# Mutating a minibinder against TsaE

The target was the tRNA threonylcarbamoyladenosine biosynthesis protein TsaE from an unclassified Candidatus Melainabacteria.

Target sequence: MIIQKSMKRLKTFSHRISNSPEKTFRIAFDLASEISKSCLIGLTGEMGVGKTVFAKGFAEGLGIKELITSPTFLGISESYSGRFPFVHMDFYKKVVPKNLIEHFQKSKCIVLIEWINNFETVFKEKLNVDISVLIQYLRNKEGLILENEREIIVL

Starting binder sequence: MEEVIKKFSPEGQKIAREALRLFKKYAKHHEVKDYREFLKLAKQLPKPEAEEFEKFIQEFYEELQKKV

Co-folded model of the target and the binder:
């Protein structure tokens, strides 16, 4: 019976509306606060949608002490100051070796990957994540962005 | 390559040459420990040198990917 896998996916599902960077930060903080074991999180969204704010709130929810900016050198950073070893990756115009990703997946750490769709472009395969977070602009019927509103969808 | 590293400070040159050695070792043997040590060393470079070294490494790595 495969019910356990289905229940796990349903447990992580949520849909929130954020109307500010502070709300986006809080949503991410709350998600991270619920994490009790190692996992891989994929974070997707358009440029400027709030992924960095989300990453900051997420790291704070893990108790990370360092100032979180983008992963700088070759798209990867590691932190050991929080509740878990934390690895933050960003595939925007950068390539992280596949076997390094696999290494961290086998380690008892939390891995947050921004621009995860670029992995599929480079390696021609999907990366299986435990939690998928999508941040989207909300748009009106003409397709115009509602500047202060975001959907944050956790699968 | 060597032309980029020669422009670094004496300390930067020492760090970059060892980091490059580790990166080449990783490229040949694919041992994750060598890549992690490479990252640790390369991050010690002062910011301007680190940015220039990163461009060099990224281009080299991308070319290796194309041959696969």
């Amino acid at each position: 019976m495969i019910i356990q896998k289905s229940m796990k996916r349903l447990k992580t599902f949520s849909h929130r509306i954020s109307n500010s960077p502070e709300k986006t930060f809080r949503i991410a903080f709350d998600l991270a606060s619920e994490i009790s074991k190692s996992c891989l999180i994929g974070l997707t969204g358009e440029m400027g949608v709030g992924k960095t704010v989300f990453a900051k709130g997420f790291a704070e929810g893990l108790g990370i002490k360092e100032l979180i900016t983008s992963p700088t050198f070759l798209g990867i950073s590691e932190s050991y100051s929080g509740r878990f070893p934390f690895v933050h990756m960003d595939f925007y115009k950068k390539v992280v070796p596949k076997n390094l990703i696999e290494h961290f997946q086998k380690s008892k750490c939390i891995v947050l990957i921004e621009w995860i769709n670029n992995f599929e472009t480079v390696f021609k395969e999907k990366l299986n994540v435990d939690i998928s977070v999508l941040i989207q602009y909300l748009r009106n019927k003409e397709g115009l962005i509602l500047e202060n509103e975001r959907e944050i969808i956790v699968l | 390559m060597e032309e980029v590293i020669k422009k670094f400070s004496p300390e930067g040159q020492k760090i970059a040459r060892e980091a490059l050695r580790l990166f080449k070792k990783y490229a040949k043997h694919h041992e994750v420990k060598d890549y992690r040590e490479f990252l640790k060393l390369a991050k010690q470079l002062p910011k301007p040198e680190a940015e220039e070294f990163e461009k060099f490494i990224q281009e080299f790595y991308e070319e290796l990917q194309k041959k696969v």

All structures and effects on binding described here were predicted by a model, and none was measured.

## Round 1: p.Glu54Arg and p.Gln58Lys

Under p.Glu54Arg and p.Gln58Lys, predicted affinity went down from that of the starting design. In the binder's fourth helix, Glu54 had touched target Phe73 and Leu74, hydrogen-bonded to the Leu74 backbone and formed a salt bridge with Lys94, while Gln58 lay against Leu74. The variant could not be placed reliably. Two new positive charges near the target's lysine may have been repelled.

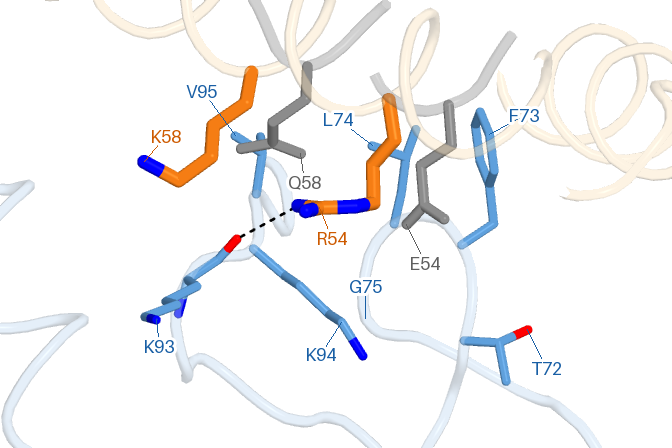
Mutations p.Glu54Arg and p.Gln58Lys near target Phe73, Leu74 and Lys94, with old side chains gray, new ones orange and target residues blue. In every panel, a dashed line is a polar contact in that particular model; the text follows the consensus of the predictions, so the two can differ.

## Round 2: p.Lys43Arg and p.Gln58Leu

For p.Lys43Arg with p.Gln58Leu, computed binding was lower. Lys43, in the binder's third helix, had rested on target Phe73 and hydrogen-bonded to the Ile76 backbone. Arginine kept the charge, and leucine looked a reasonable partner for target Leu74, but the variant's position was too uncertain to explain the decline.

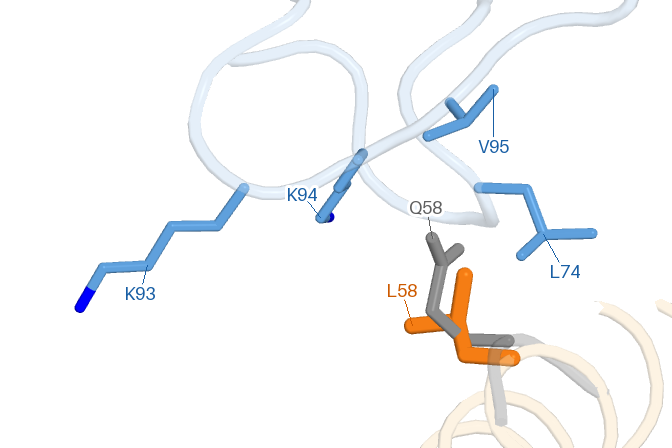
Mutation p.Gln58Leu, laid onto the earlier design's pose, near target Leu74, Lys94 and Val95.

## Round 3: p.Phe38Ile

The model suggested that p.Phe38Ile hindered recognition of the target. Phe38, in helix 3 of the binder, had leaned on target Phe73 and Leu74, and no dependable arrangement emerged without it. Isoleucine is also hydrophobic, but it is shorter and branches next to the backbone, which may have fitted poorly. The starting design remained the best so far.

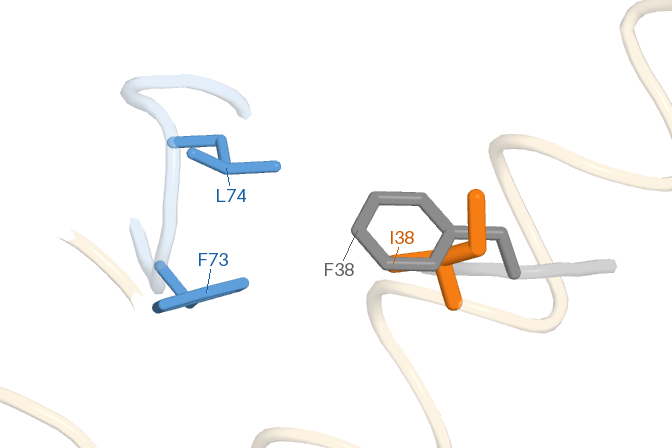
Mutation p.Phe38Ile beside target Phe73 and Leu74.

## Round 4: p.Ala42Gly and p.Gln65Ala

On a quick pass, p.Ala42Gly with p.Gln65Ala seemed to help predicted binding. Binder Ala42 had touched target Phe73, which glycine only grazed. Binder Gln65 had brushed target Val95 and Phe123, and alanine made no lasting contact. Meanwhile, binder Gln58 gained a contact with target Lys94. Trimming may have let the helices settle better, though neither mutation could be credited alone. Both were carried forward.

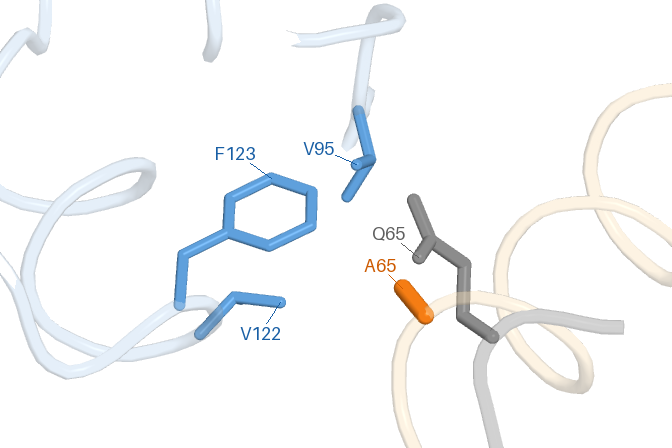
Mutation p.Gln65Ala near target Val95, Val122 and Phe123.

## Round 5: p.Val32Ile and p.Glu54Asp

Given p.Val32Ile and p.Glu54Asp, the model expected diminished binding. Binder Asp54 preserved the glutamate's hydrogen bond and salt bridge. In helix 3, Val32 had touched target Asn99, Leu100 and His103, whereas Ile32 met His103 and Phe104. Binder Tyr26 lost its packing against target Pro97 and Asn99, and binder His30 its backbone hydrogen bond to Asn99. The larger isoleucine may have displaced this edge of the interface.

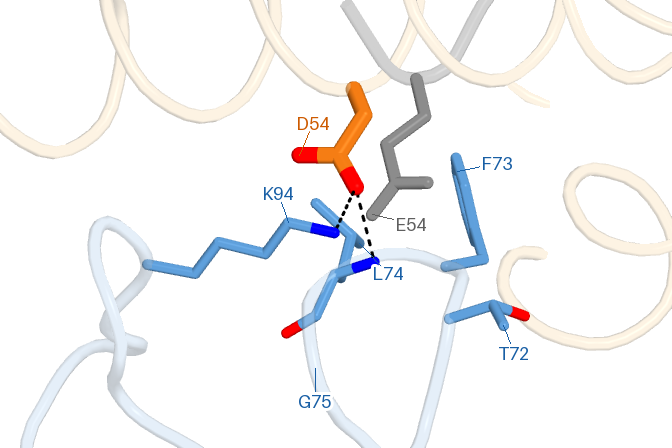
Mutation p.Glu54Asp near target Phe73, Leu74 and Lys94.

## Round 6: p.Phe38Met

In predicted binding, the p.Phe38Met variant was improved. Methionine kept the contact with target Leu74 but gave up Phe73, which binder Ala50 now touched. Long, flexible and unbranched, methionine may have fitted against the target's loop more easily than either a rigid ring or isoleucine. Met38 joined Gly42 and Ala65 in the best design so far.

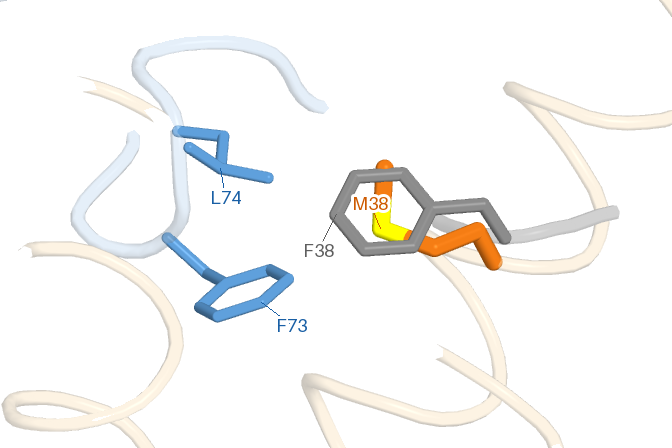
Mutation p.Phe38Met beside target Phe73 and Leu74.

## Round 7: p.Glu54Asp

Under p.Glu54Asp alone, predicted affinity held about steady. The shorter acid still touched target Phe73 and Leu74, bonded to the Leu74 backbone and paired with Lys94, although binder Gln58 lost Leu74. Either carboxylate apparently served, which cast suspicion on Ile32 in round 5. Glu54 was retained.

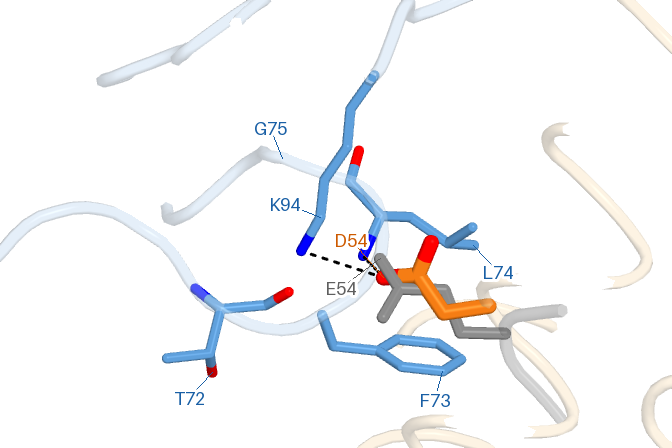
Mutation p.Glu54Asp beside target Phe73, Leu74, Gly75 and Lys94.

## Round 8: p.Gly42Val and p.Ile57Leu

For p.Gly42Val with p.Ile57Leu, modelled binding was much lower, and the binder found no convincing placement. Its Gly42 had skimmed target Phe73, and its Ile57, in helix 4, had sat against Leu74. Valine may have crowded the ring, or leucine's different branching may have spoiled the fit.

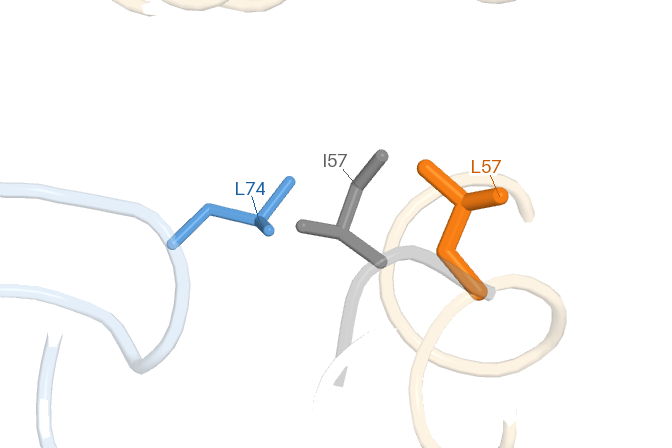
Mutation p.Ile57Leu beside target Leu74.

## Round 9: p.Arg36Glu

The model suggested that p.Arg36Glu severely hindered recognition. From the binder's third helix, Arg36 had formed a salt bridge with target Glu78, hydrogen-bonded to Tyr80 and lain along Leu100 and Phe104. Glutamate replaced all this with a hydrogen bond to target His103. Binder Lys43 and Gln58 also lost their holds on target Ile76 and Leu74, respectively. Facing Glu78 with another acid probably added repulsion to these losses.

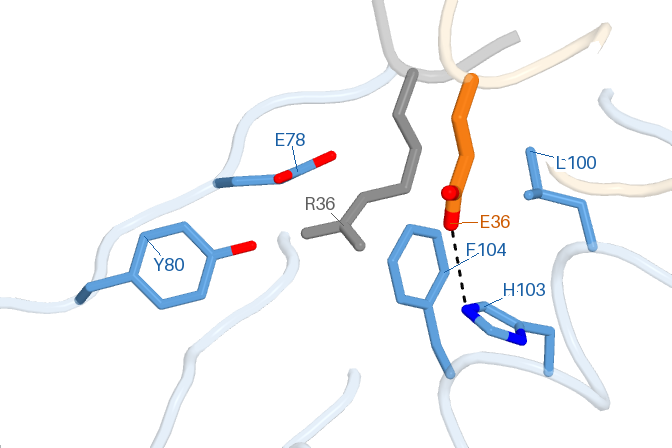
Mutation p.Arg36Glu among target Glu78, Tyr80, Leu100, His103 and Phe104.

## Round 10: p.Leu39Met

At first look, p.Leu39Met seemed to hurt predicted binding. Leu39, in helix 3 of the binder, had spanned target Phe73, Leu74 and Ile76, but methionine reached only Ile76. The same Lys43 and Gln58 contacts disappeared as in round 9. Leucine's forked tip apparently covered this hydrophobic patch better than a straight chain.

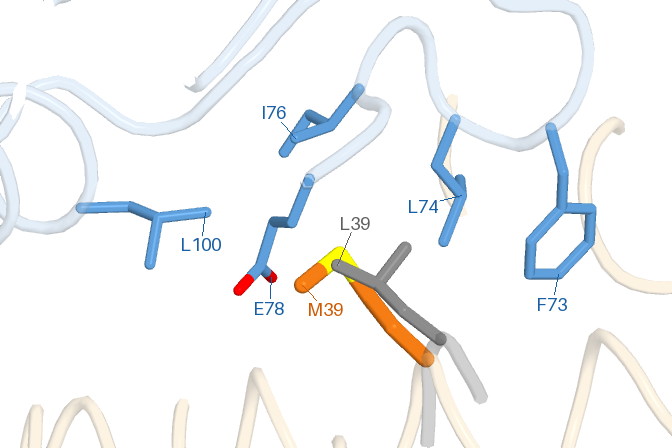
Mutation p.Leu39Met near target Phe73, Leu74 and Ile76.

## Round 11: p.Met38Val and p.Glu54Leu

Given p.Met38Val and p.Glu54Leu, the model expected greatly diminished binding and could not settle on a complex. Valine put a short, branched side chain where binder Met38 had reached target Leu74. Leucine lacked the carboxylate with which binder Glu54 had engaged target Lys94 and the Leu74 backbone. Either change could have contributed.

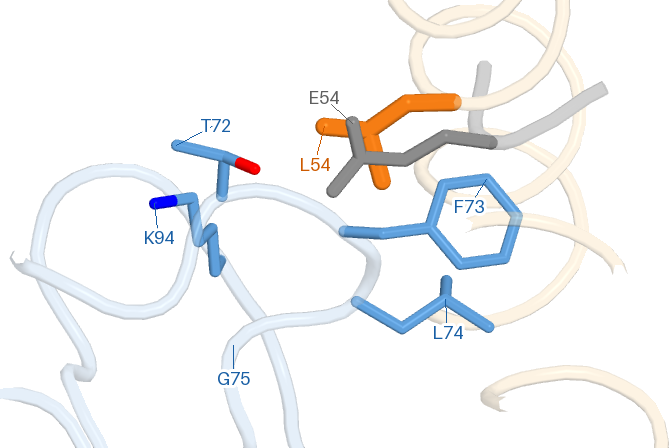
Mutation p.Glu54Leu near target Phe73, Leu74 and Lys94.

## Round 12: p.Arg36Met

As modelled, the p.Arg36Met variant was impaired in binding. Methionine touched target Glu78 and Phe104 but could provide neither arginine's salt bridge nor its hydrogen bond to Tyr80. Binder Lys43 lost its bond to target Ile76, and binder Phe53 left Phe73. The decline was milder than with glutamate, consistent with a neutral chain losing attraction without adding repulsion.

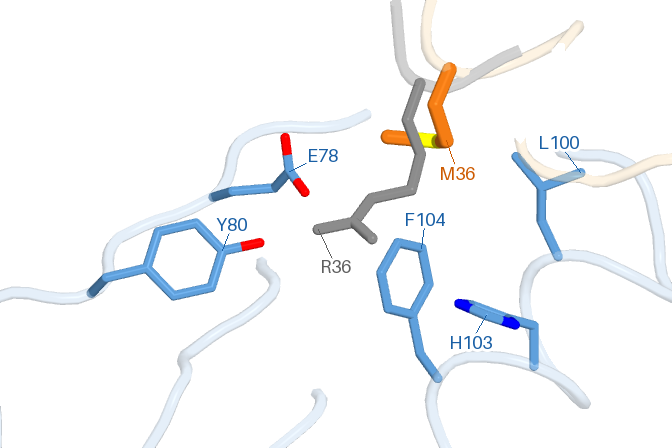
Mutation p.Arg36Met among target Glu78, Tyr80, Leu100 and Phe104.

## Round 13: p.Leu39Pro and p.Ala50Lys

Under p.Leu39Pro and p.Ala50Lys, predicted affinity fell steeply, leaving no trustworthy view of the contacts. Both binder positions had touched target Phe73, and Leu39 had also covered Leu74 and Ile76. Proline lacks the backbone hydrogen that a helix needs, so it may have distorted helix 3. The lysine's share was unknown.

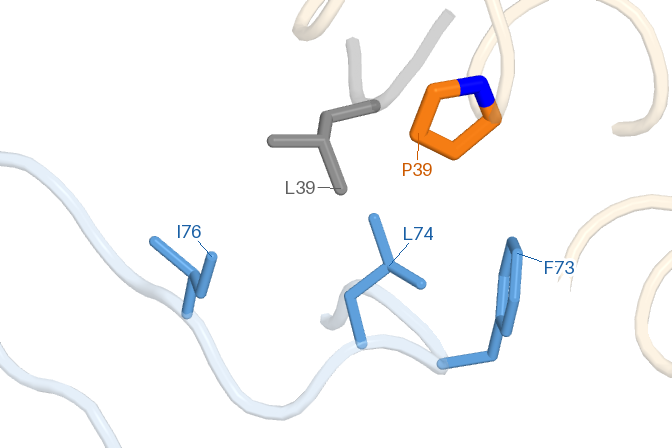
Mutation p.Leu39Pro near target Phe73, Leu74 and Ile76.

## Round 14: p.Ala50Pro

For p.Ala50Pro, computed binding was far lower. Binder Ala50 had rested against target Phe73 from helix 4, and the variant's placement was uncertain. Proline's ring may have strained that helix, which also carried Glu54, Ile57 and Gln58 to the target.

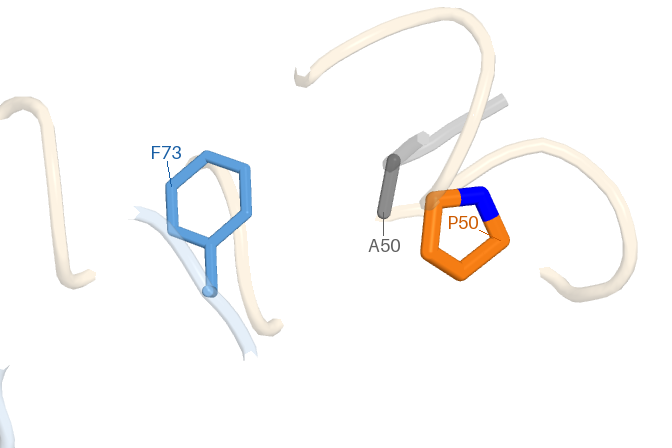
Mutation p.Ala50Pro, laid onto the earlier design's pose, beside target Phe73.

## Round 15: p.Lys43Thr and p.Glu54Tyr

The model suggested that p.Lys43Thr with p.Glu54Tyr strongly hindered recognition. Binder Thr43 no longer held target Phe73 or the Ile76 backbone. Binder Tyr54 still touched target Phe73 and Leu74, but without the hydrogen bond or salt bridge. Binder Leu39 and Phe53 also came away from Phe73. Added aromatic bulk apparently could not offset shorter reach and lost polar bonds.

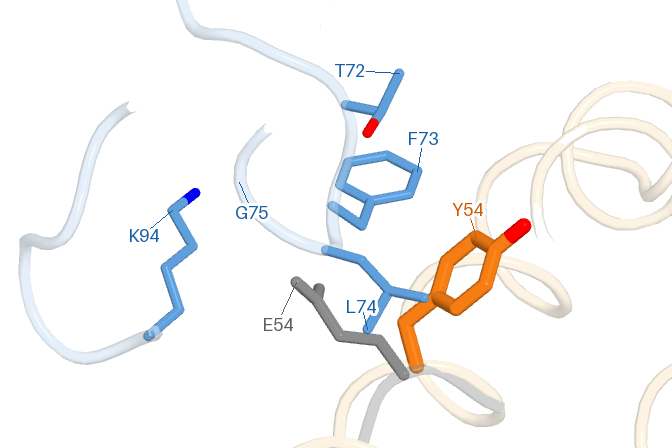
Mutation p.Glu54Tyr near target Phe73, Leu74 and Lys94.

## Round 16: p.Val32Ile and p.Leu39Val

A quick pass on p.Val32Ile with p.Leu39Val suggested a large loss of predicted binding. Binder Ile32 kept target His103 but lost Leu100, and the shorter Val39 retained only Phe73 of leucine's three partners. Binder Tyr35 picked up target Leu74 and Ile76, and His30 exchanged its backbone bond to Asn99 for another hydrogen bond. As in round 5, binder Tyr26 lost its packing on target Pro97 and Asn99, again hinting that isoleucine disturbed this edge.

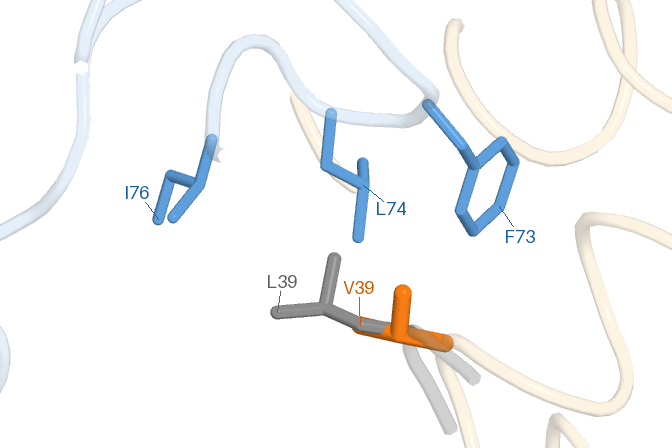
Mutation p.Leu39Val near target Phe73, Leu74 and Ile76.

## Round 17: p.Arg36His and p.Glu54Pro

Given p.Arg36His and p.Glu54Pro, the model expected sharply diminished binding and offered no reliable arrangement. The pair removed the binder side chains that had formed salt bridges with target Glu78 and Lys94. Histidine is shorter than arginine and mostly uncharged, and proline may also have bent helix 4.

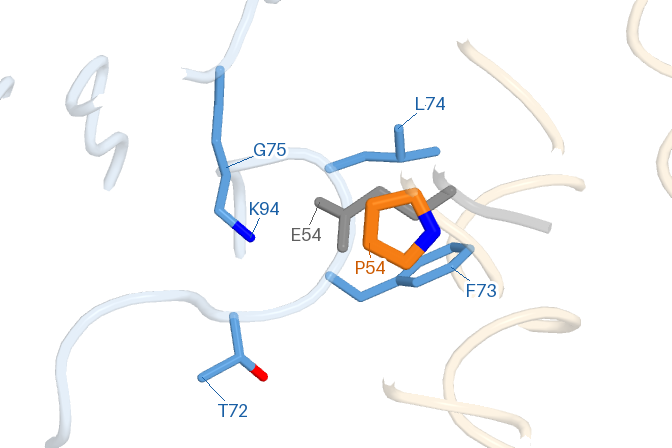
Mutation p.Glu54Pro, laid onto the earlier design's pose, near target Phe73, Leu74 and Lys94.

## Round 18: p.Tyr35Leu and p.Glu54Ala

Binding-wise, the variant with p.Tyr35Leu and p.Glu54Ala was predicted to be impaired. In helix 3, binder Leu35 kept tyrosine's contacts with target Pro97 and Leu100. Ala54 still touched target Phe73 and Leu74 but made neither polar bond. Neighbouring contacts shifted both ways, and the missing carboxylate was a plausible cause, though it was not isolated. The round 6 variant remained the best design so far.

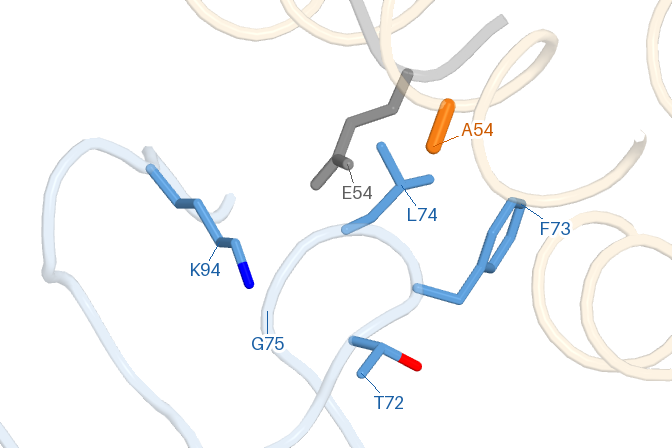
Mutation p.Glu54Ala near target Phe73, Leu74 and Lys94.

## Round 19: p.Ala50Arg and p.Tyr61Leu

Under p.Ala50Arg and p.Tyr61Leu, both in the binder's fourth helix, predicted affinity went up. Arg50 touched target Phe73 as alanine had, and Leu61 kept tyrosine's contacts with target Val95 and Pro97. Binder Lys43 lost its bond to target Ile76, and binder Phe53 left Phe73, so the contacts did not explain the gain. Arginine can lie along an aromatic ring and leucine suits nonpolar partners, but neither was tried alone. Both were kept.

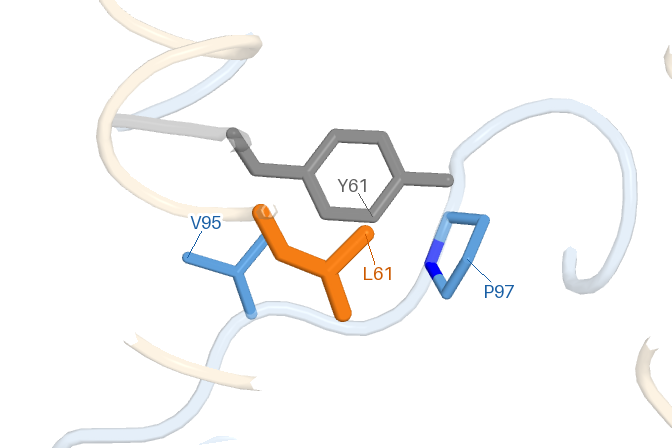
Mutation p.Tyr61Leu beside target Val95 and Pro97.

## The resulting design

The round 19 variant was the best overall, carrying p.Phe38Met, p.Ala42Gly, p.Ala50Arg, p.Tyr61Leu and p.Gln65Ala. Its interface was modelled with confidence, and its predicted binding was far better than that of the starting design.

Final binder sequence: MEEVIKKFSPEGQKIAREALRLFKKYAKHHEVKDYREMLKLGKQLPKPEREEFEKFIQEFLEELAKKV

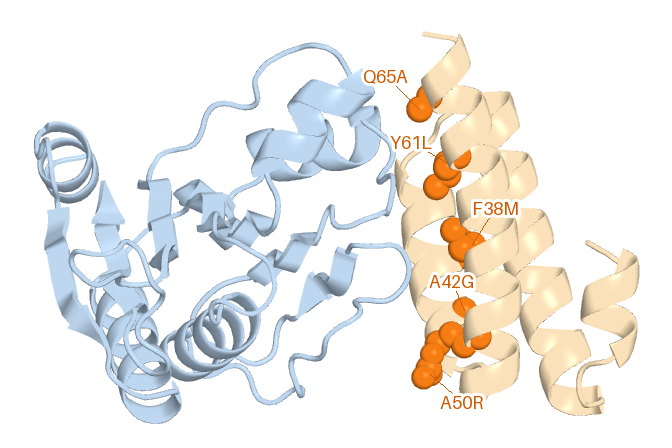
The whole final complex, with the target pale blue, the binder pale orange and side chains that differ from the start as orange spheres.

## What this target wants from a binder

The predictions favored close hydrophobic cover of target Phe73, Leu74 and Ile76. Binder position 39 did best with leucine and position 38 with flexible methionine, supported by Ile57 and Gln58 against Leu74 and by Lys43 and Arg50 against Phe73.

They also favored two opposite charges on the binder: arginine at 36, facing target Glu78 and Tyr80, and an acid at 54, facing target Lys94 and the Leu74 backbone. Glutamate and aspartate fared about equally there.

Along the target's surface from Val95 to His103, the preferred design used binder Val32, Tyr35 and Leu61 for packing, with Tyr26 and His30 hydrogen-bonding to Asn99. Small residues at 42 and 65 were favored as a pair, as were Arg50 and Leu61.

The predictions argued against removing or reversing either charge, placing proline in the contacting helices, and putting isoleucine at 38 or methionine at 39. Isoleucine at 32 and valine at 38, 39 or 42 also appeared only in poorer variants, though always alongside a second mutation.